Nanobody design against a DUF2508 family protein from unclassified Acutalibacter

Target sequence: MTDSQIYQNYQAAFDYRAMAREAAREREILQGRLRARKREGPKSPDKEQVWLQENRILYSMYLEQRANEIAFSRRAGWREKRGAI

Starting nanobody, numbered sequentially rather than by an antibody scheme: QVQLVETGGGLVQAGGSLRLSCVASGGTSSIRSMGWFRQAPGKERDFVAGIVLRSGRTYYQDSVKGRFTISRDNAKNTVYLQMNSLKPEDTAVYYCKASRRTYPLLIDGDDVWGRGTLVTVSS

Backbone model:
Amino acid sequence: MTDSQIYQNYQAAFDYRAMAREAAREREILQGRLRARKREGPKSPDKEQVWLQENRILYSMYLEQRANEIAFSRRAGWREKRGAI
Amino acid sequence: QVQLVETGGGLVQAGGSLRLSCVASGGTSSIRSMGWFRQAPGKERDFVAGIVLRSGRTYYQDSVKGRFTISRDNAKNTVYLQMNSLKPEDTAVYYCKASRRTYPLLIDGDDVWGRGTLVTVSS
């Protein structure tokens, strides 16, 4: 298998640009949902602790998507540099 | 279409353990995350645990951390919830959810739900 064929097979299996775009879209959705929850607040005072816990979980998911966006964008650039040589 | 079937519920004494299974079938290639929710009588359906299928990243509600473990068997299209150190407040119907999104806590209108399995923890 030639280097071009190896690169084509690898790119077909892993489309890092598409993965980065999906992560960015999901990051934006999570950010909007977190802002909406901040505006609404907890449903009642006795639900405040659960609401705070859920916000921490959602924020962790947001950070994961932000990290994925960066990592997949970097990997897409790395593959393009290798493929150009 | 995607279908989810939960199994493994039952009656158990406090301090005991149960393992729930959720088998996904149908057009499962679009599923990006799966999770467990629970609903006690008179309460809303609450997030318990979730897993991002590609990365294996897991998320847990604080009240179950250290006691519950979500895992996936890729070959069987199955997600598990191992529940240890069970408490009476864990009593609920447990629902499996599948989503096209990678954030299992949030509920989307096109998410798929199982029919639920009852877990009863006696004191």

All structures and effects described here come from computation, and none has been measured in an experiment.

Step 1. The binder takes R54K in CDR2 and L105I in CDR3. The starting design has no reliable placement on the target, so neither old residue has known contacts. The variant ranks lower. It also lacks a dependable binding mode, leaving the cost of these conservative swaps unexplained.

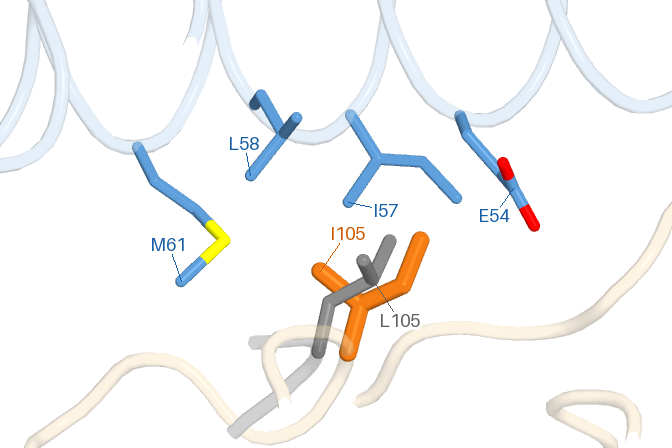
L105I near target E54, I57, L58 and M61, with the old side chain gray, the new one orange and target residues blue. In every panel, a dashed line is a polar contact in that particular model; a bond that most other predictions lack is treated as absent in the text.

Step 2. R101N removes a positive charge from CDR3, and L106I moves the branch point of a hydrophobic side chain in the same loop. The old residues have no established partners. The pair is predicted to diminish binding, and docking stays too uncertain to show why.

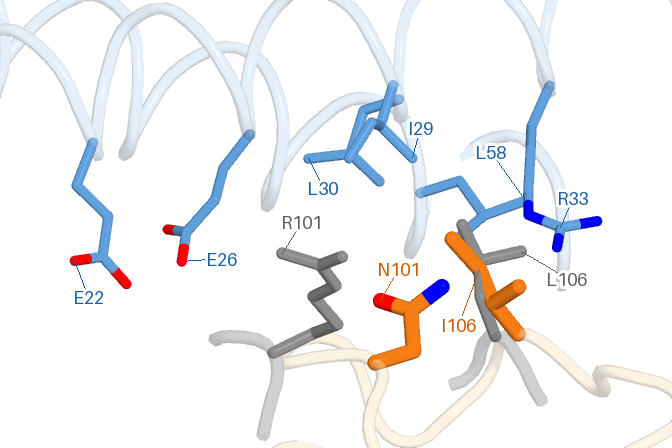
L106I and R101N with target E22, E26, I29, L30, R33 and L58.

Step 3. Y59I replaces an aromatic ring in CDR2, while T102H adds one to CDR3, both at positions without assigned contacts. This design is expected to be a weaker binder than the starting nanobody. No convincing interface emerges.

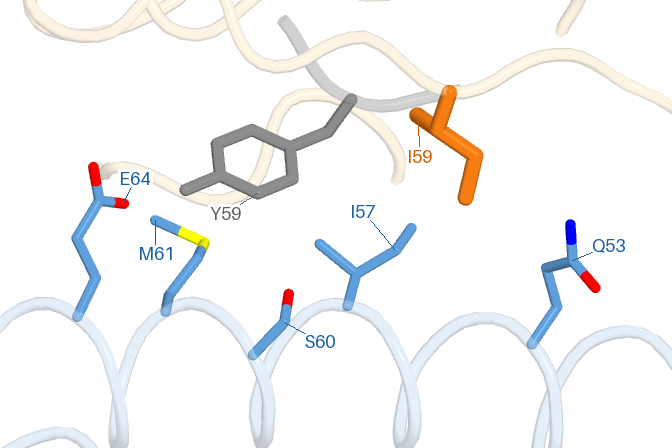
Y59I with target Q53, I57, S60, M61 and E64.

Step 4. R57H and Y59R shift a positive charge along CDR2, and Y103V shrinks a CDR3 side chain. What the original residues touch is unknown. The result ranks lower, and with the pose still unsettled, no single mutation can be blamed.

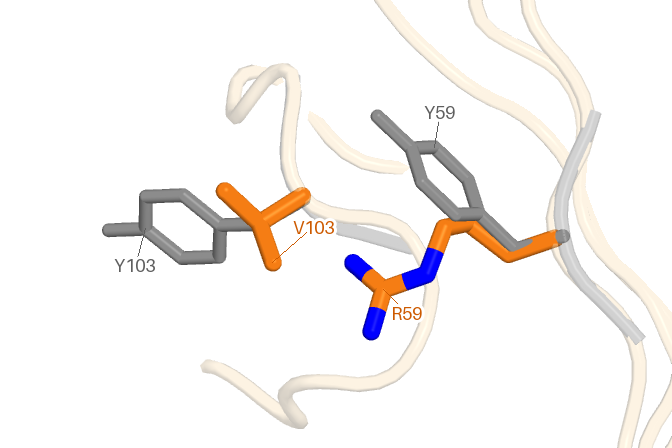
Y59R and Y103V, with the old binder laid onto the new pose and no target residue close enough to draw.

Step 5. R57L makes a CDR2 position hydrophobic, while R101K and Y103N alter CDR3, again with no known contacts to lose. Together they are predicted to destabilize the complex. The variant finds no clear seat on the target, so the starting design remains the running best.

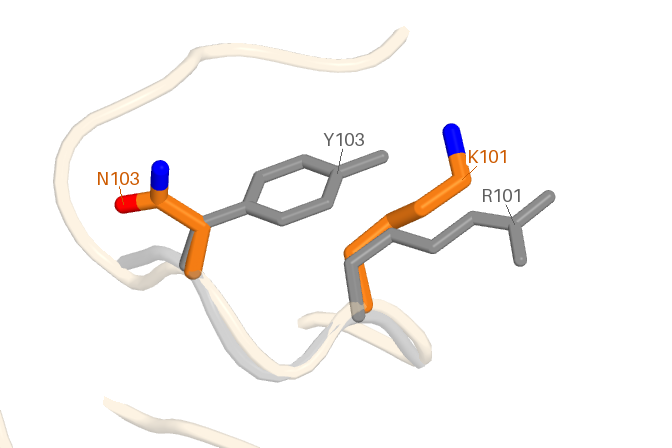
Y103N and R101K, with the old binder laid onto the new pose and no target residue within drawing range.

Step 6. Y103V and L105F move aromatic bulk two places along CDR3, between residues with no defined partners. Weaker binding is expected. The placement remains doubtful and offers no structural explanation.

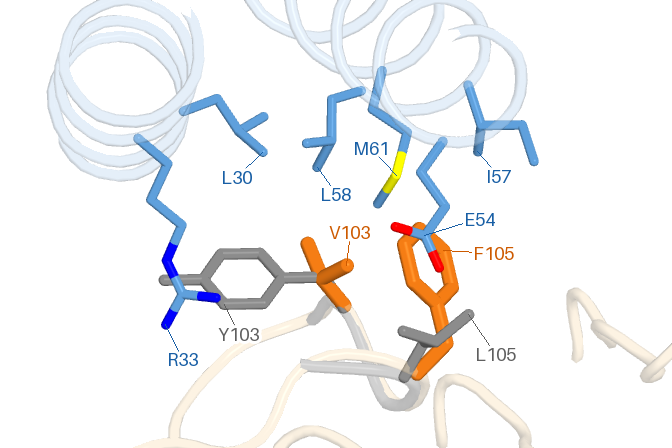
L105F and Y103V with target L30, R33, E54, I57, L58 and M61, the old binder laid onto the new pose.

Step 7. R57S in CDR2 and T102S in CDR3 put serines in place of two larger residues whose contacts are unknown. The design ranks far higher and becomes the running best. A well-defined interface appears: binder S57 hydrogen-bonds to target E64, and binder S102 makes side-chain and backbone hydrogen bonds to target E26. Each hydroxyl plausibly anchors its loop on a carboxylate, though the two contributions cannot be separated.

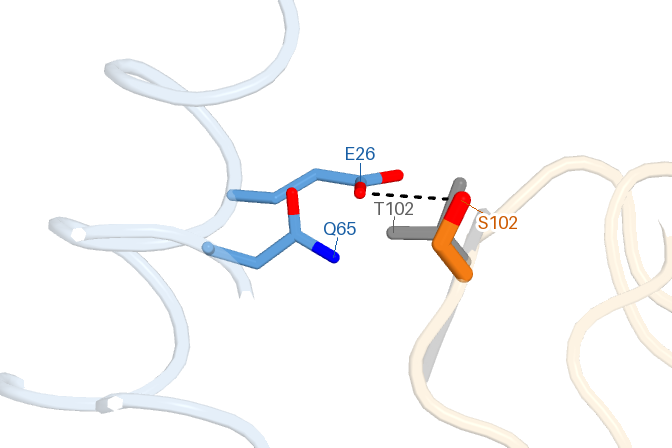
T102S with target E26 and Q65.

Step 8. R32K alters a CDR1 residue that forms a salt bridge with target E22. Y103F removes the hydroxyl from a CDR3 ring resting against target E26, I29, L30 and M61. Predicted binding is essentially unchanged, and the running best stays. The lysine keeps the salt bridge but lies near the like charge of target R25. The phenylalanine keeps all but the E26 contact, suggesting that the ring matters more than its hydroxyl.

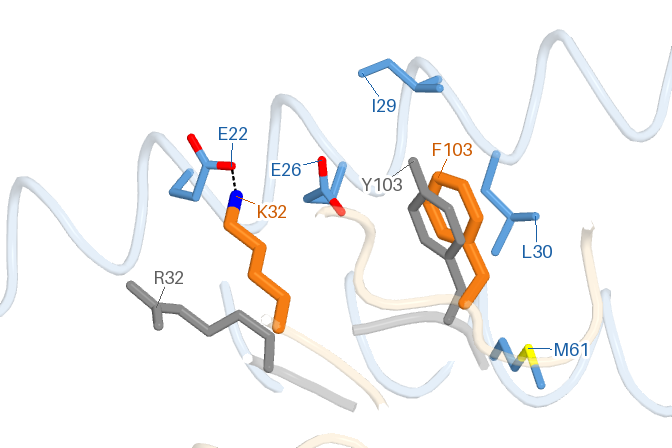
Y103F and R32K with target E22, E26, I29, L30 and M61.

Step 9. Y59W enlarges a ring that lies against target I57, S60 and M61 and hydrogen-bonds to E64. S102L replaces the serine bonded to target E26. The pair is predicted to diminish binding sharply, and the pose is no longer reliable. Both mutations remove a hydroxyl that engages a glutamate, a likely cause of the loss.

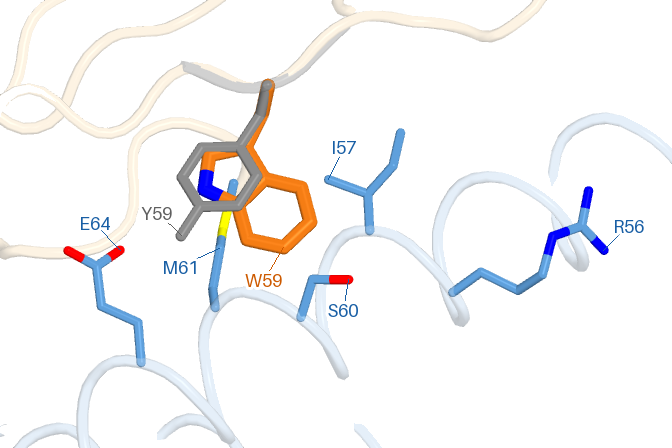
Y59W with target R56, I57, S60, M61 and E64, the variant laid onto the earlier design's pose.

Step 10. S57N and S102G replace the serines that hydrogen-bond to target E64 and E26, respectively. A much weaker binder is expected. The defined interface disappears, perhaps because glycine has no side chain to offer and loosens CDR3, while asparagine places its donor differently from serine.

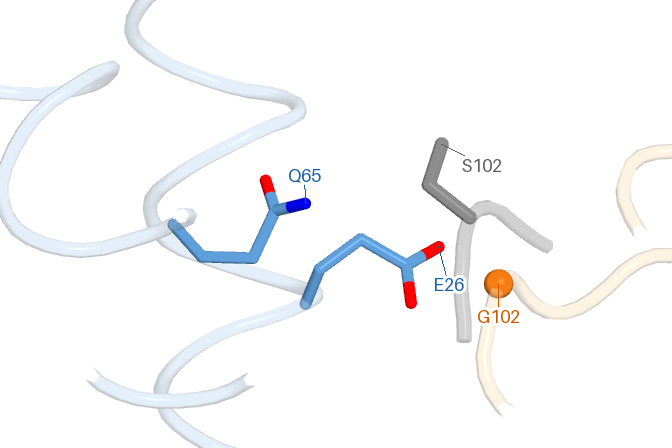
S102G with target E26 and Q65.

Step 11. S55L and Y59K change two CDR2 residues that hydrogen-bond to target E64, the tyrosine also covering target I57, S60 and M61. R101K changes a residue that only grazes target E26. The variant ranks far lower and has no trustworthy pose. Losing two hydroxyls around E64, along with the ring's packing, is the likeliest explanation.

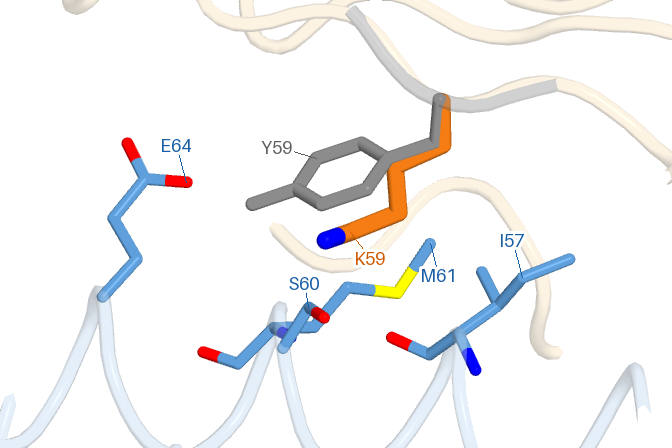
Y59K with target I57, S60, M61 and E64, the variant laid onto the earlier design's pose.

Step 12. R32K revisits the salt bridge to target E22, S55D replaces a donor to target E64, and P104L replaces a CDR3 proline lying against target M61. The combination is predicted to destabilize the complex severely, and docking becomes uncertain. Since R32K was tolerated in step 8, suspicion falls on the other two. Aspartate could repel E64, and losing proline could relax the loop's shape.

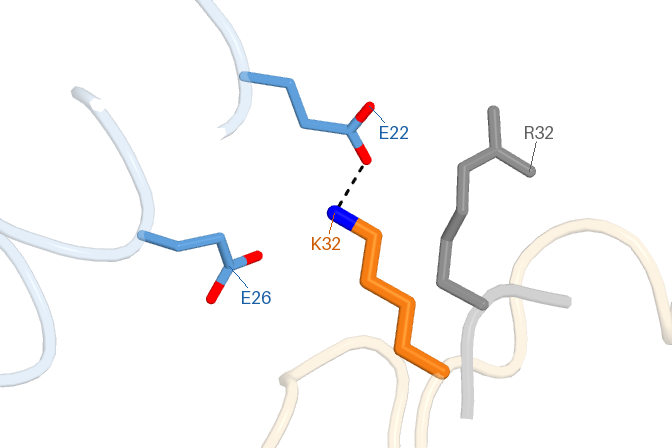
R32K with target E22 and E26.

Step 13. V52I lengthens a CDR2 residue at the fringe of target E64, S57R replaces a serine bonded to that glutamate, and P104E puts a charge in place of the proline against target M61. The design ranks lower. Binder R57 now hydrogen-bonds to target S60, while I52 and E104 make no lasting contact. Binder S55 loses its bond to target E64, and S102 its backbone bond to target E26. New salt bridges, from binder E44 to target K47 and binder R101 to target E22, apparently fail to compensate.

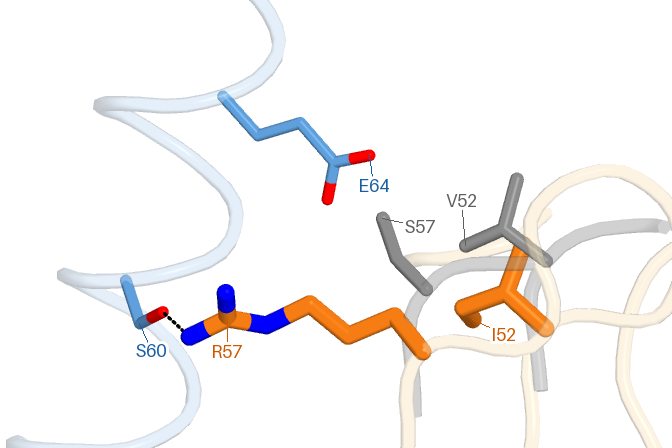
S57R and V52I with target S60 and E64.

Step 14. V52I is tried again at the edge of target E64, now with S102Y, which replaces the serine doubly bonded to target E26. This pair is predicted to boost binding greatly and becomes the running best. Binder Y102 keeps the backbone bond to target E26, hydrogen-bonds to E22, and packs against E22, E26 and Q65. Binder R101 gains a salt bridge to target E26, and I107 a backbone bond to target R33, while binder F47 and L105 lose contact with target I57 and M61, respectively. I52 remains peripheral, so the tyrosine's reach and broad surface probably drive the gain, though it is not tested alone.

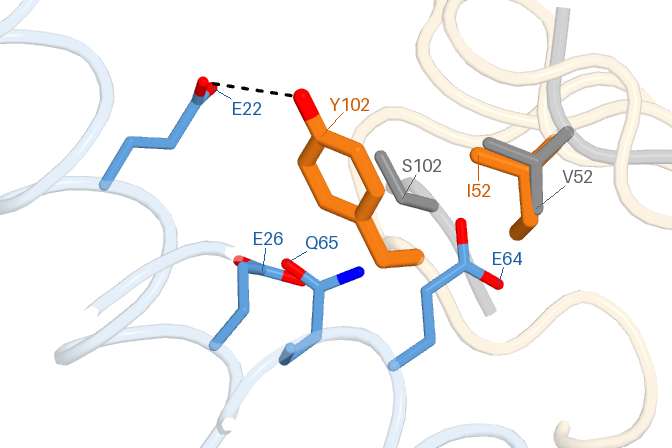
S102Y and V52I with target E22, E26, E64 and Q65.

Step 15. Three mutations fall in CDR3: Y103F at the ring against target I29 and L30, I107F at a residue whose backbone bonds to target R33, and G109D at one with no persistent contact. The variant is expected to be a stronger binder and is carried forward as the running best. F103 and F107 retain the old contacts, D109 adds none, and binder D108 loses a salt bridge to target R33. These contacts do not explain the improvement.

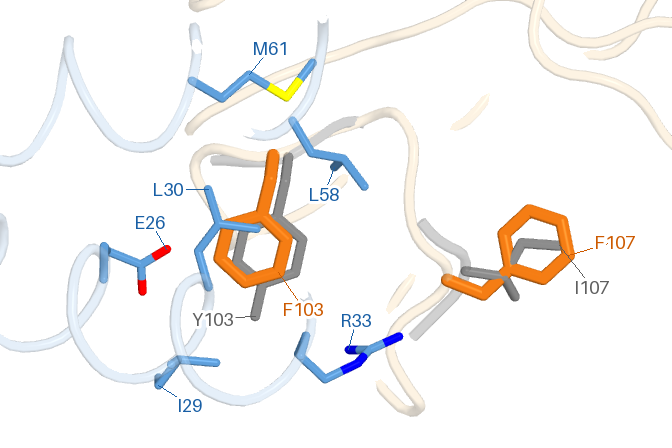
Y103F and I107F with target E26, I29, L30, R33, L58 and M61.

Step 16. Y102G removes the ring spanning target E22, E26 and Q65, and L106G removes a leucine nestled against target R33 and L58. The design ranks far lower, with no dependable pose. Two glycines probably cost both packing surface and loop rigidity.

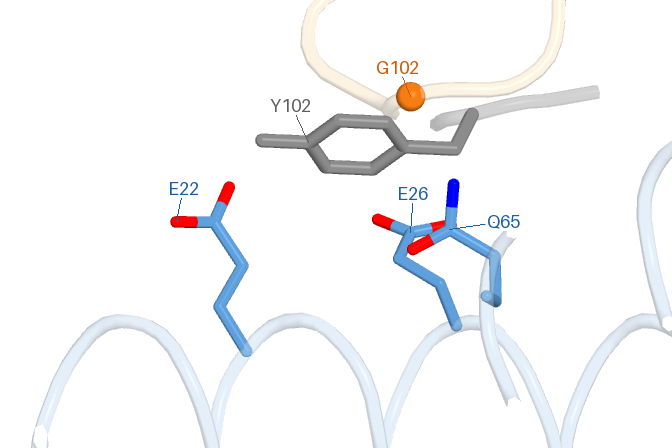
Y102G with target E22, E26 and Q65.

The best design overall comes from step 15. It carries V52I, R57S, T102Y (by way of serine), Y103F, I107F and G109D, has a confidently modelled interface, and ranks far higher than the start.

Final sequence: QVQLVETGGGLVQAGGSLRLSCVASGGTSSIRSMGWFRQAPGKERDFVAGIILRSGSTYYQDSVKGRFTISRDNAKNTVYLQMNSLKPEDTAVYYCKASRRYFPLLFDDDDVWGRGTLVTVSS

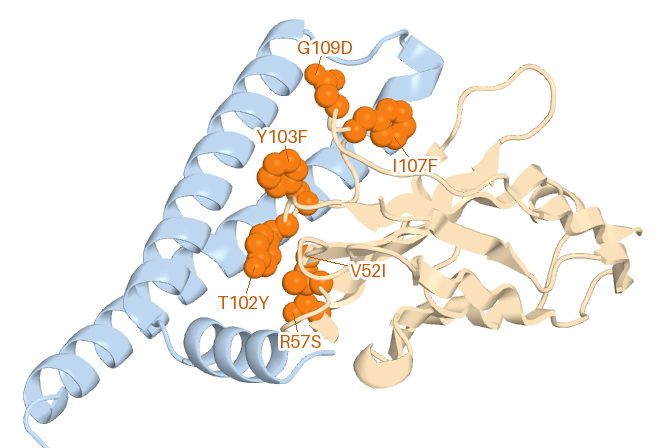
The whole final complex, with the target pale blue, the binder pale orange and side chains that differ from the start as orange spheres.

The predictions favor a binder that engages two acidic sites on the target's helices and covers the hydrophobic surface beside them. At target E22 and E26, they favor positive residues at binder positions 32, 54 and 101, with a tyrosine at 102 that both packs and hydrogen-bonds. At target E64, they favor the hydroxyls of binder S55, S57 and Y59, whose ring also covers target I57, S60 and M61.

The hydrophobic surface suits nonpolar CDR3 side chains: binder F103 on target I29 and L30, P104 on M61, L105 on E54, I57 and L58, and L106 on L58 and R33. Binder position 107 reaches target R33 through its backbone, with either isoleucine or phenylalanine. In the framework, binder E44 pairs with target K43, and binder D62 with target R56 and Q53.

The predictions argue against replacing the binder's hydroxyls around target E64, putting glycine or leucine at binder position 102, or giving up binder P104 or L106. Every step changes several residues at once, so these preferences are inferred from combinations of mutations.